# Fitting a nanobody to the strands of HipA

The target is the serine/threonine-protein kinase HipA from Fibrobacter, or possibly one domain of it: MNKTAHYRLRKACVLKNGKTAGYLLANKRRFVFIYDSDYLATGGSSIATGFPKAQRIFSSRYLFPFFSGLLPEGENLAYICRSLKLNPKDKFGLLLELAQNETIGAITVRGIE

The starting binder is a nanobody (VHH): EVQLVESGGGVVQPGRSLRLSCAASGFKLHLYNMHWVRQAPGKGLEWIGNINVEGTINYNPSLKSLVTISRDDSTNTLYLQMNSLRAEDTAIYYCARADDWESESDGLDYYYDSWGKGTLVTVSS

Computed backbone of the complex, before any changes:
Amino acid sequence: MNKTAHYRLRKACVLKNGKTAGYLLANKRRFVFIYDSDYLATGGSSIATGFPKAQRIFSSRYLFPFFSGLLPEGENLAYICRSLKLNPKDKFGLLLELAQNETIGAITVRGIE
Amino acid sequence: EVQLVESGGGVVQPGRSLRLSCAASGFKLHLYNMHWVRQAPGKGLEWIGNINVEGTINYNPSLKSLVTISRDDSTNTLYLQMNSLRAEDTAIYYCARADDWESESDGLDYYYDSWGKGTLVTVSS
């Protein structure tokens, strides 16, 4: 019996300075960030204060503050979501649409198909 | 392309141990919820267990004492260690990739989007 997956794992590549630093994964209940092993082996810097390189895997019930901070807020977000037909409650989807191009600060988020 | 290739099957005597491998290509195995599933002759699929993206391992309670799942990220390979094999463990063993990490661990309700072609384990004297 085939069921529609309500907990489909969504995946994104997180780049720092154009280099893959790790992966952001999400379903309806939690988010996981995983550092890329080659990135750590070559001495890449941590992506943010809350992501010390001594720990490879991070888990949270909510989108990590660092990533939510990459998104517009308030009336800017409401305008963008209306204009682009985006769900303002879907923080992962917003990251894929709005953080896919490099911003000032060297972090980009790109979907993995 | 996504591929899963199981190996390590064969004919073994009862009481022996066997380690199966699943070599993955085209994707990073640790970014997916990976499962072992088996099918005995003339039977339906039986879920063995999984390892999720956080590294948590869950087992079918009826098999928990007999099997161990592990993962080697550097070789992109999933393993199934089976101990004290019995004739009823004769089956084709599959590794399967799920596009959700199934935090409820209910196995057979997963949507597996990629399967290997399996490796046959035959337990006989």
């Amino acid at each position: 019996m085939n069921k529609t997956a309500h907990y489909r794992l969504r995946k994104a590549c997180v780049l720092k300075n154009g280099k893959t630093a790790g992966y952001l994964l999400a379903n309806k209940r939690r988010f996981v960030f995983i550092y890329d092993s080659d990135y750590l082996a070559t001495g890449g810097s941590s992506i943010a204060t809350g992501f010390p390189k001594a720990q490879r895997i991070f888990s949270s019930r909510y989108l990590f503050p660092f990533f939510s901070g990459l998104l517009p807020e308030g009336e800017n977000l409401a305008y963008i979501c209306r204009s682009l037909k985006l769900n303002p409650k879907d923080k992962f989807g917003l990251l894929l649409e709005l953080a896919q191009n490099e911003t000032i600060g060297a972090i980009t988020v790109r979907g993995i198909e | 392309e996504v591929q899963l290739v199981e190996s390590g099957g064969g004919v073994v005597q009862p009481g022996r141990s066997l380690r199966l491998s699943c070599a993955a290509s085209g994707f990073k195995l640790h970014l997916y919820n990976m499962h072992w599933v088996r099918q005995a002759p003339g039977k339906g699929l039986e879920w063995i267990g999984n390892i999720n993206v956080e590294g948590t391992i869950n087992y079918n309670p009826s098999l928990k004492s007999l099997v161990t799942i592990s993962r080697d990220d550097s070789t992109n390979t999933l393993y199934l260690q089976m101990n004290s094999l019995r004739a009823e463990d004769t089956a084709i063993y599959y590794c399967a990739r799920a596009d959700d990490w199934e935090s409820e661990s209910d196995g057979l309700d997963y949507y597996y989007d990629s399967w290997g072609k399996g490796t046959l384990v035959t337990v006989s004297s």

Residues are numbered sequentially along each chain, not by an antibody scheme. Every structure and effect here comes from a structure prediction model, and no binding was measured.

In the starting model, the binder's three binding loops, CDR1 to CDR3, cover a site built largely from target strands. Target Leu9, Tyr23, Leu25 and Val32 offer a hydrophobic surface, bordered by the positive charges of Lys11, Arg29, Arg30 and Arg56. Binder Leu31, Val53 and Trp101 rest on that surface, while several acidic binder residues pair with the charges.

Each round makes one or two replacements in the template, the best design so far, and is judged against it.

## CDR2 and CDR3 around target Arg30

Round 1 combines p.Glu54Leu in CDR2 with p.Glu102Asp in CDR3, and the pair is predicted to stabilize the complex. Binder Glu54 forms a salt bridge with target Arg30 and a hydrogen bond with target Ser59. Leucine gives up both but still lies against target Val32. Binder Asp102 takes over the salt bridge, where the longer glutamate has no lasting partner, and binder Trp101 loses contact with target Leu25. Dividing the hydrophobic and ionic roles may help, though neither replacement is tested alone. Both enter the template.

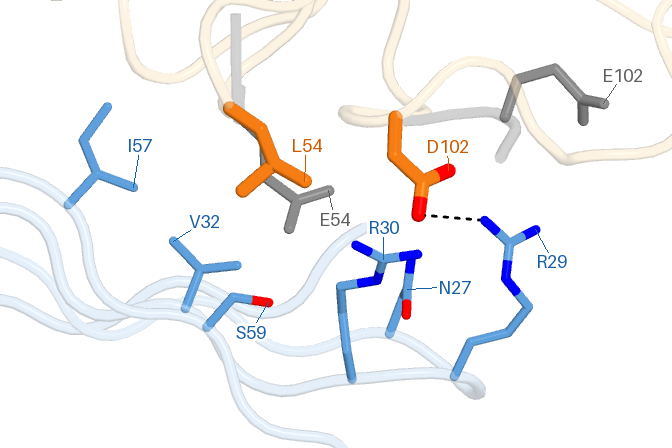
The p.Glu54Leu and p.Glu102Asp replacements near target Arg30, Val32 and Ser59, with old side chains in gray, new ones in orange and target residues in blue. Here and below, any dashes link polar atoms that lie close in one sampled model; the description keeps to bonds found in a majority of the models.

Round 2 makes p.Asp100Trp in CDR3, with essentially no change in predicted stability. The aspartate only grazes the target, whereas tryptophan settles against target Leu9, Asn27, Arg30 and Val32. However, binder Trp101 loses its packing against target Leu9, Asn27 and Arg30. One ring seems merely to displace the other, and the template keeps Asp100.

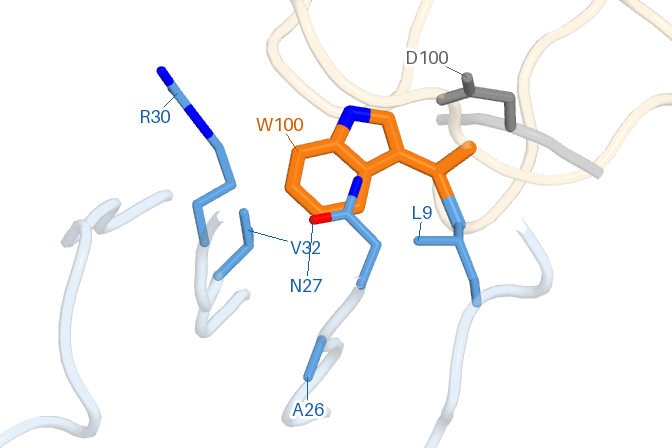
The p.Asp100Trp replacement with target Leu9, Asn27, Arg30 and Val32.

## CDR1 and the start of CDR3

In round 3, p.His30Phe in CDR1 and p.Asp99Asn in CDR3 are together predicted to stabilize the complex. Binder His30 hydrogen-bonds to target Arg56, while phenylalanine lays its nonpolar ring against target Tyr23, Ile34 and Arg56. At binder position 99, the salt bridge to target Lys11 becomes a hydrogen bond, and packing moves from target Arg8 to Leu9. The asparagine also hydrogen-bonds to the backbone of target Leu9. Its amide can donate hydrogen bonds as a carboxylate cannot, which may suit this spot. Both replacements are carried forward.

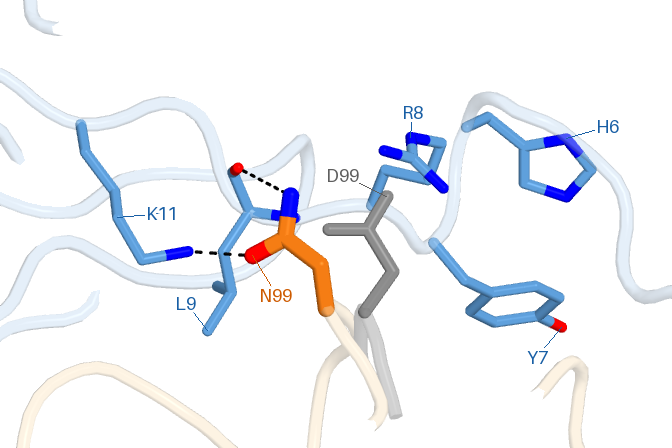
The p.Asp99Asn replacement with target Arg8, Leu9 and Lys11.

Round 4 pairs p.Phe30Trp with p.Tyr32His, both in CDR1, and is predicted to destabilize the complex strongly. Although larger, tryptophan only brushes target Tyr23, Ile34 and Arg56, and histidine retains little of the tyrosine's contact with target Lys11. Binder Asn99 also loses its bonds to the target Leu9 backbone. New polar contacts from binder Asp102 to target Asn27 and Arg30 apparently cannot compensate, and the template stands.

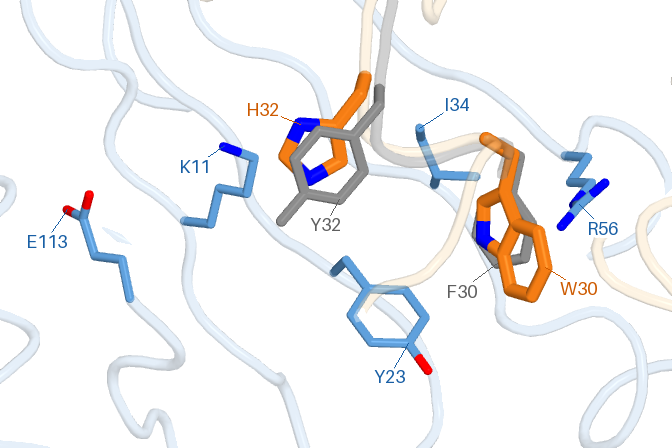
The p.Phe30Trp and p.Tyr32His replacements with target Lys11, Tyr23, Ile34 and Arg56.

## Along CDR2

Round 5 introduces p.Thr56Asn, which is predicted to leave stability about the same. Neither side chain engages the target consistently, so this polar exchange probably has little to act on. Thr56 stays in the template.

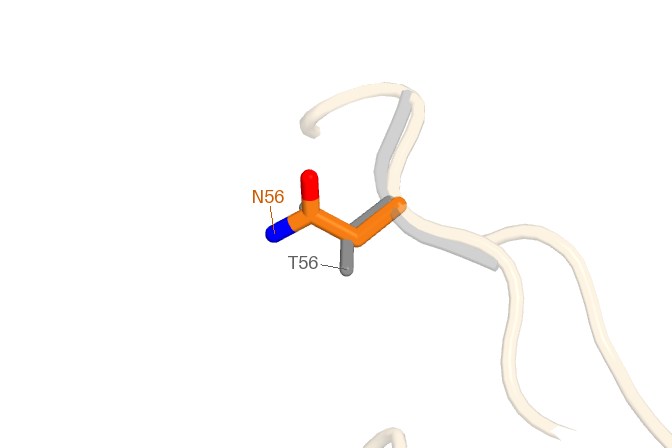
The p.Thr56Asn replacement, with no target residue near enough to draw.

The round 6 replacement, p.Val53Leu, is predicted to destabilize the complex severely. Valine sits against target Leu9 and Leu25, but leucine, a carbon longer, meets target Val32 and Ile34 instead. As in round 4, binder Asn99 lets go of the target backbone while binder Asp102 gains polar contacts. Even a conservative exchange can misfit, perhaps because the extra length disturbs the seating of neighbouring loops. The template retains Val53.

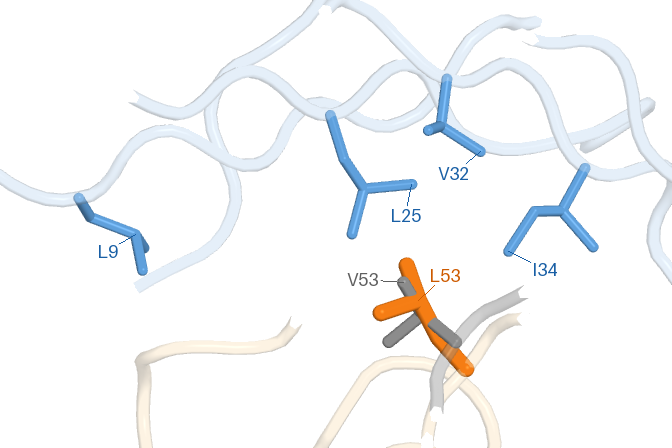
The p.Val53Leu replacement among target Leu9, Leu25, Val32 and Ile34.

## CDR3 and the residues facing the strands

With p.Tyr110Leu in CDR3, round 7 is predicted to be roughly neutral. The tyrosine's contact with target Lys3 disappears, while binder Tyr111 picks up target Thr4 in the same helical region. These changes may offset each other, or both may matter little. The replacement is not kept.

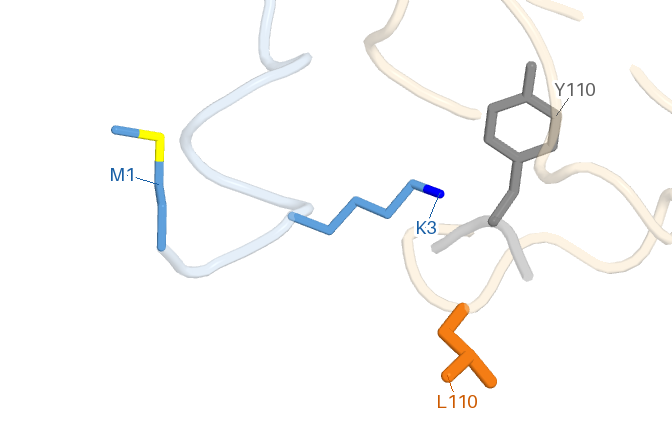
The p.Tyr110Leu replacement with target Met1 and Lys3.

Round 8 joins p.Asn99Ile and p.Asp109Trp in CDR3, a combination predicted to destabilize the complex. Isoleucine has no polar side-chain group, and the hydrogen bonds to target Leu9 and Lys11 vanish, as does packing between binder Val53 and target Leu9. Binder Asp109 hardly reaches target Lys3, and tryptophan there finds no regular partner. Position 99 is the likelier cause, but it is not isolated here. Both are set aside.

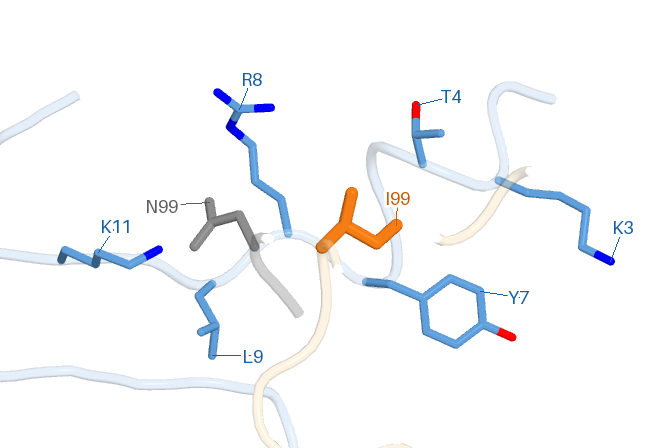
The p.Asn99Ile replacement with target Tyr7, Arg8, Leu9 and Lys11.

In round 9, p.Phe30Val in CDR1 and p.Val53Lys in CDR2 are predicted to destabilize the complex greatly. The model cannot place this binder reliably, so its new contacts are unknown. Plausibly, valine is too small to span target Tyr23, Ile34 and Arg56, and lysine brings an unwelcome charge to target Leu9 and Leu25. The template is unchanged.

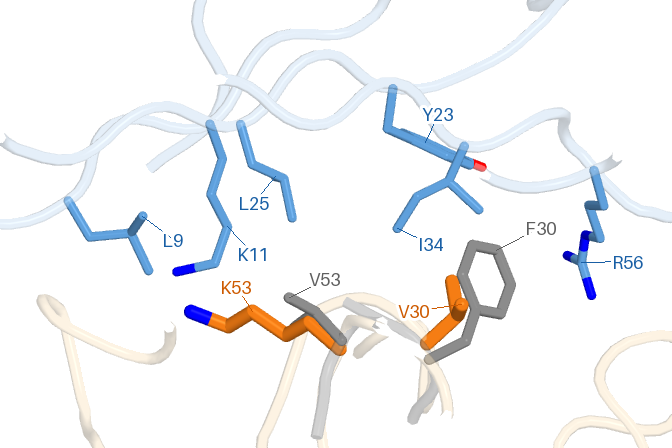
The p.Val53Lys and p.Phe30Val replacements with target Leu9, Tyr23, Leu25 and Ile34.

Round 10 tests p.Ser103Trp in CDR3, and predicted stability hardly moves. Neither serine nor tryptophan holds a contact with the target, suggesting that bulk is tolerated here but goes unused. The template keeps its serine.

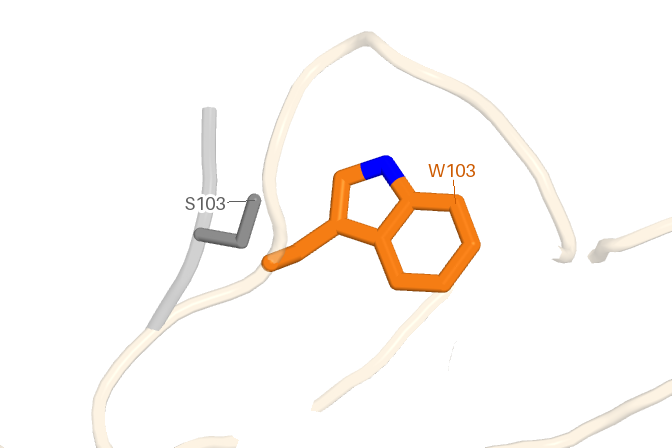
The p.Ser103Trp replacement, with the old binder laid onto the new pose and no target residue close enough to draw.

Round 11 tests p.Asp106Tyr, also in CDR3, which is predicted to stabilize the complex. Neither residue has a persistent target partner, and the only contact change is that binder Asn99 no longer packs against target Leu9. The contacts do not explain this gain. Tyr106 joins the template.

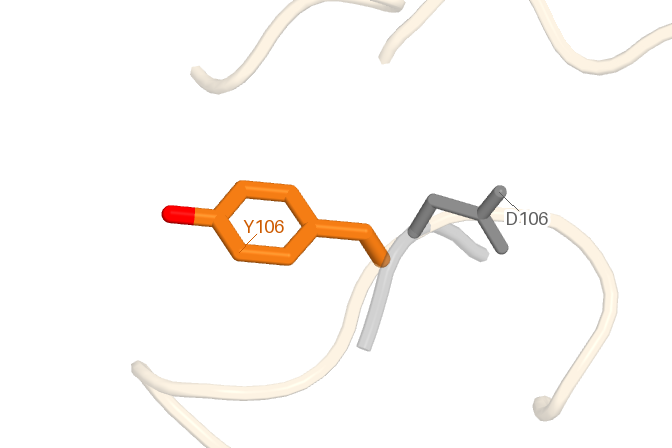
The p.Asp106Tyr replacement, with no target residue within drawing distance.

## Opposite target Tyr23, Leu25 and Lys11

Round 12 returns to CDR1 with p.Phe30Thr and is predicted to destabilize the complex. The ring's packing against target Tyr23, Ile34 and Arg56 shrinks to a glancing contact with Ile34. Binder Lys28 gains a salt bridge to target Asp36, but that seems a poor substitute. Because this replacement comes alone, it supports a contribution from Phe30 itself, which remains in the template.

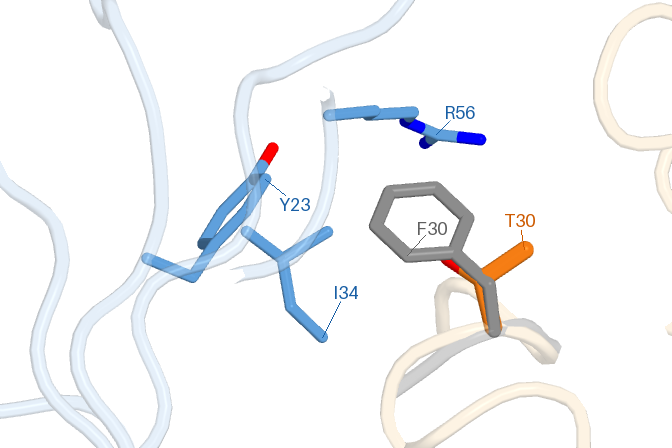
The p.Phe30Thr replacement with target Tyr23, Ile34 and Arg56.

For round 13, p.Val53Met and p.Leu54Phe in CDR2 are predicted to destabilize the complex sharply. No trustworthy arrangement of the two proteins emerges. In the template these positions cover target Leu9, Leu25 and Val32, and enlarging both may overcrowd that surface even though they stay hydrophobic. Neither is adopted.

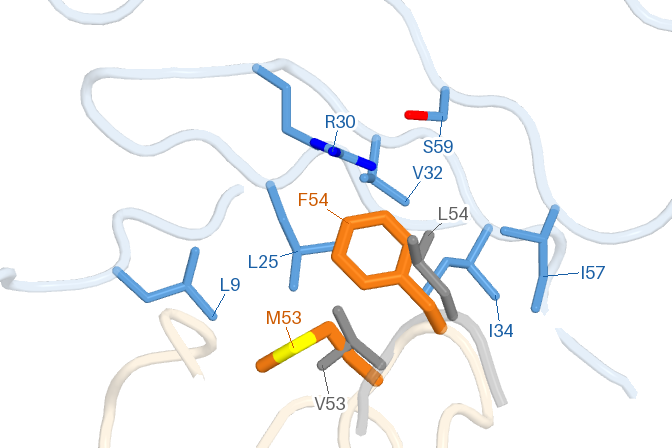
The p.Val53Met and p.Leu54Phe replacements with target Leu9, Leu25, Val32 and Ile34.

Round 14 applies p.Asn99Asp, restoring the starting residue in CDR3, and this is predicted to destabilize the complex. The hydrogen bonds to target Leu9 and Lys11 give way to faint contact with target Tyr7, Arg8 and Leu9. Since the two side chains are nearly identical in size, the comparison points to the amide's hydrogen bonding as the useful feature. The template keeps Asn99.

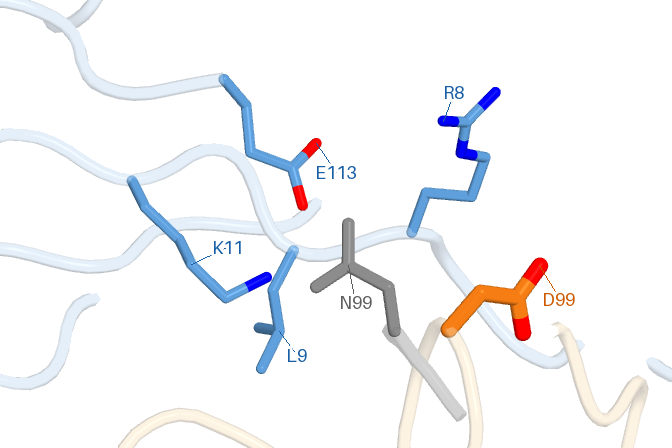
The p.Asn99Asp replacement with target Arg8, Leu9, Lys11 and Glu113.

Round 15 combines p.Phe30Asp in CDR1 with p.Leu54Met in CDR2, and a large destabilization is predicted. Aspartate trades the ring's packing for a salt bridge with target Arg56, while methionine extends beyond target Val32 to touch Ile57 and Ser59 too. The binder shifts, separating its Leu31 from target Lys11 and its Val53 from target Leu9, and its Asn99 loses a bond to the target backbone. The new contacts appear to cost more valuable ones, so the template stands.

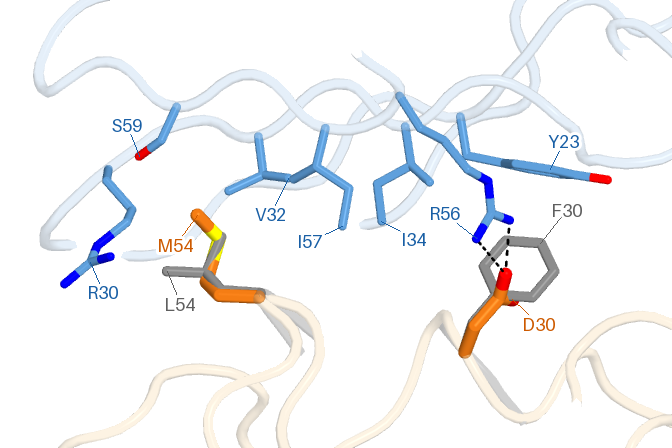
The p.Leu54Met and p.Phe30Asp replacements with target Tyr23, Val32, Arg56, Ile57 and Ser59.

## From the target's Arg29 loop to Leu9

Round 16 makes p.Ser103Pro in CDR3 and is predicted to stabilize the complex strongly. Serine has no regular target contact, and proline only skims target Arg29 and Arg30, but binder Trp101 gains a backbone hydrogen bond to target Asn27. Proline restricts backbone rotation and may hold CDR3 in a suitable shape. That would also fit the neutral result for tryptophan, which adds bulk without this constraint. Pro103 enters the template.

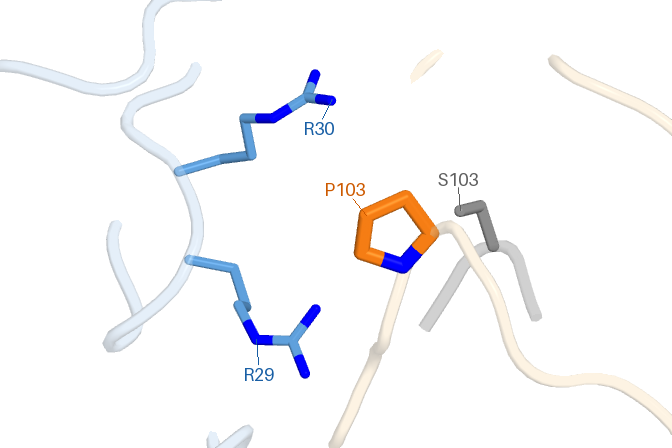
The p.Ser103Pro replacement beside target Arg29 and Arg30.

In round 17, p.Val53Trp in CDR2 is predicted to destabilize the complex heavily. Tryptophan keeps valine's contacts with target Leu9 and Leu25 and adds target Arg30 and Val32. Yet binder Trp101 loses target Leu9, and binder Lys28 loses target Tyr23. As with leucine, a larger residue here seems to unsettle the rest of the interface. Val53 is retained.

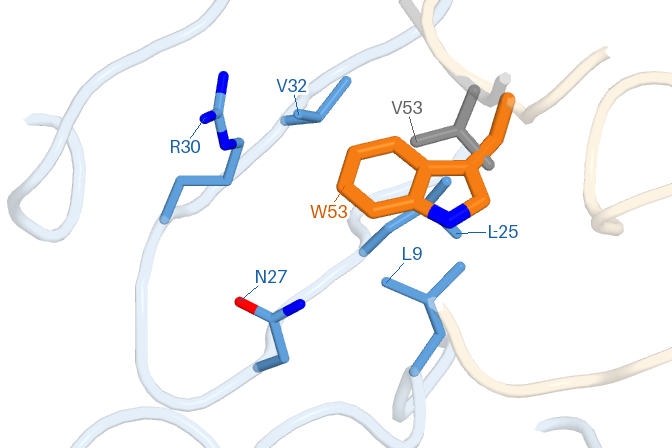
The p.Val53Trp replacement with target Leu9, Leu25, Arg30 and Val32.

Round 18 couples p.Asn99Asp with p.Tyr112Phe in CDR3, and the pair is predicted to destabilize the complex severely. Aspartate forms a salt bridge with target Lys11, but loses the bonds to the target Leu9 backbone and lies near the negative charge of target Glu113. Binder Tyr112 has no settled contact, and phenylalanine scarcely meets target Met1. Round 14 implicates the aspartate, though it need not account for the whole loss. Neither is kept.

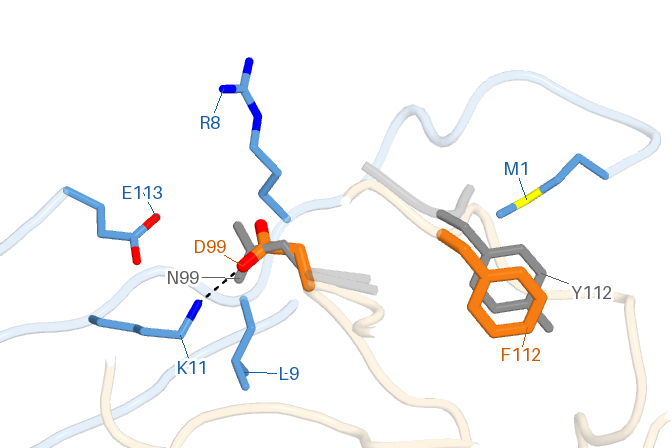
The p.Asn99Asp and p.Tyr112Phe replacements with target Met1, Leu9, Lys11 and Glu113.

## The whole interface

The best design is the template from round 16, carrying p.His30Phe, p.Glu54Leu, p.Asp99Asn, p.Glu102Asp, p.Ser103Pro and p.Asp106Tyr. Its complex is predicted to be far more stable than the starting one, and its interface is modelled with confidence.

Its sequence is: EVQLVESGGGVVQPGRSLRLSCAASGFKLFLYNMHWVRQAPGKGLEWIGNINVLGTINYNPSLKSLVTISRDDSTNTLYLQMNSLRAEDTAIYYCARANDWDPESYGLDYYYDSWGKGTLVTVSS

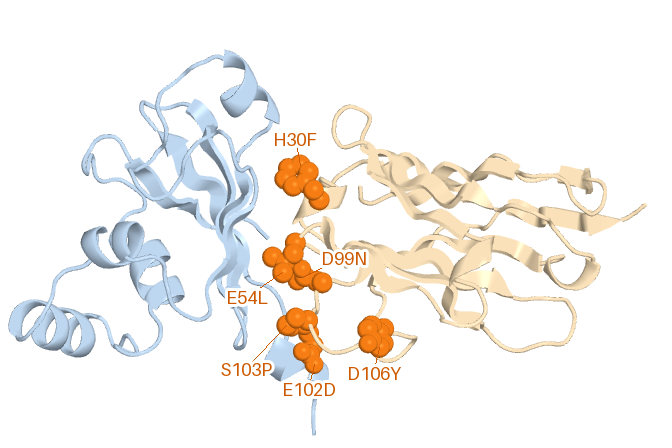
The whole final complex, with the target in pale blue, the binder in pale orange and side chains that differ from the start as orange spheres.

The predictions favor a binder that covers the target's strands with closely fitted hydrophobic side chains. Binder position 30 does best with phenylalanine against target Tyr23 and Ile34, and position 53 with compact valine against target Leu9 and Leu25. Binder Leu31, Tyr32, Leu54 and Trp101 complete the packing, although their individual contributions are not isolated.

In CDR3, the predictions favor neutral asparagine at 99, bonded to target Lys11 and the target Leu9 backbone, along with proline at 103 and, for unclear reasons, tyrosine at 106. Acidic residues serve at the rim, where binder framework Asp73 pairs with target Arg56 and binder Asp102, in the final model, with target Arg29.

The changes to avoid, by these predictions, are enlarging binder position 53, putting a small or charged residue at 30, and removing the amide at 99. Added bulk at 100 or 103 brings no expected benefit, and a new contact is worth little if it displaces those already holding the loops in place.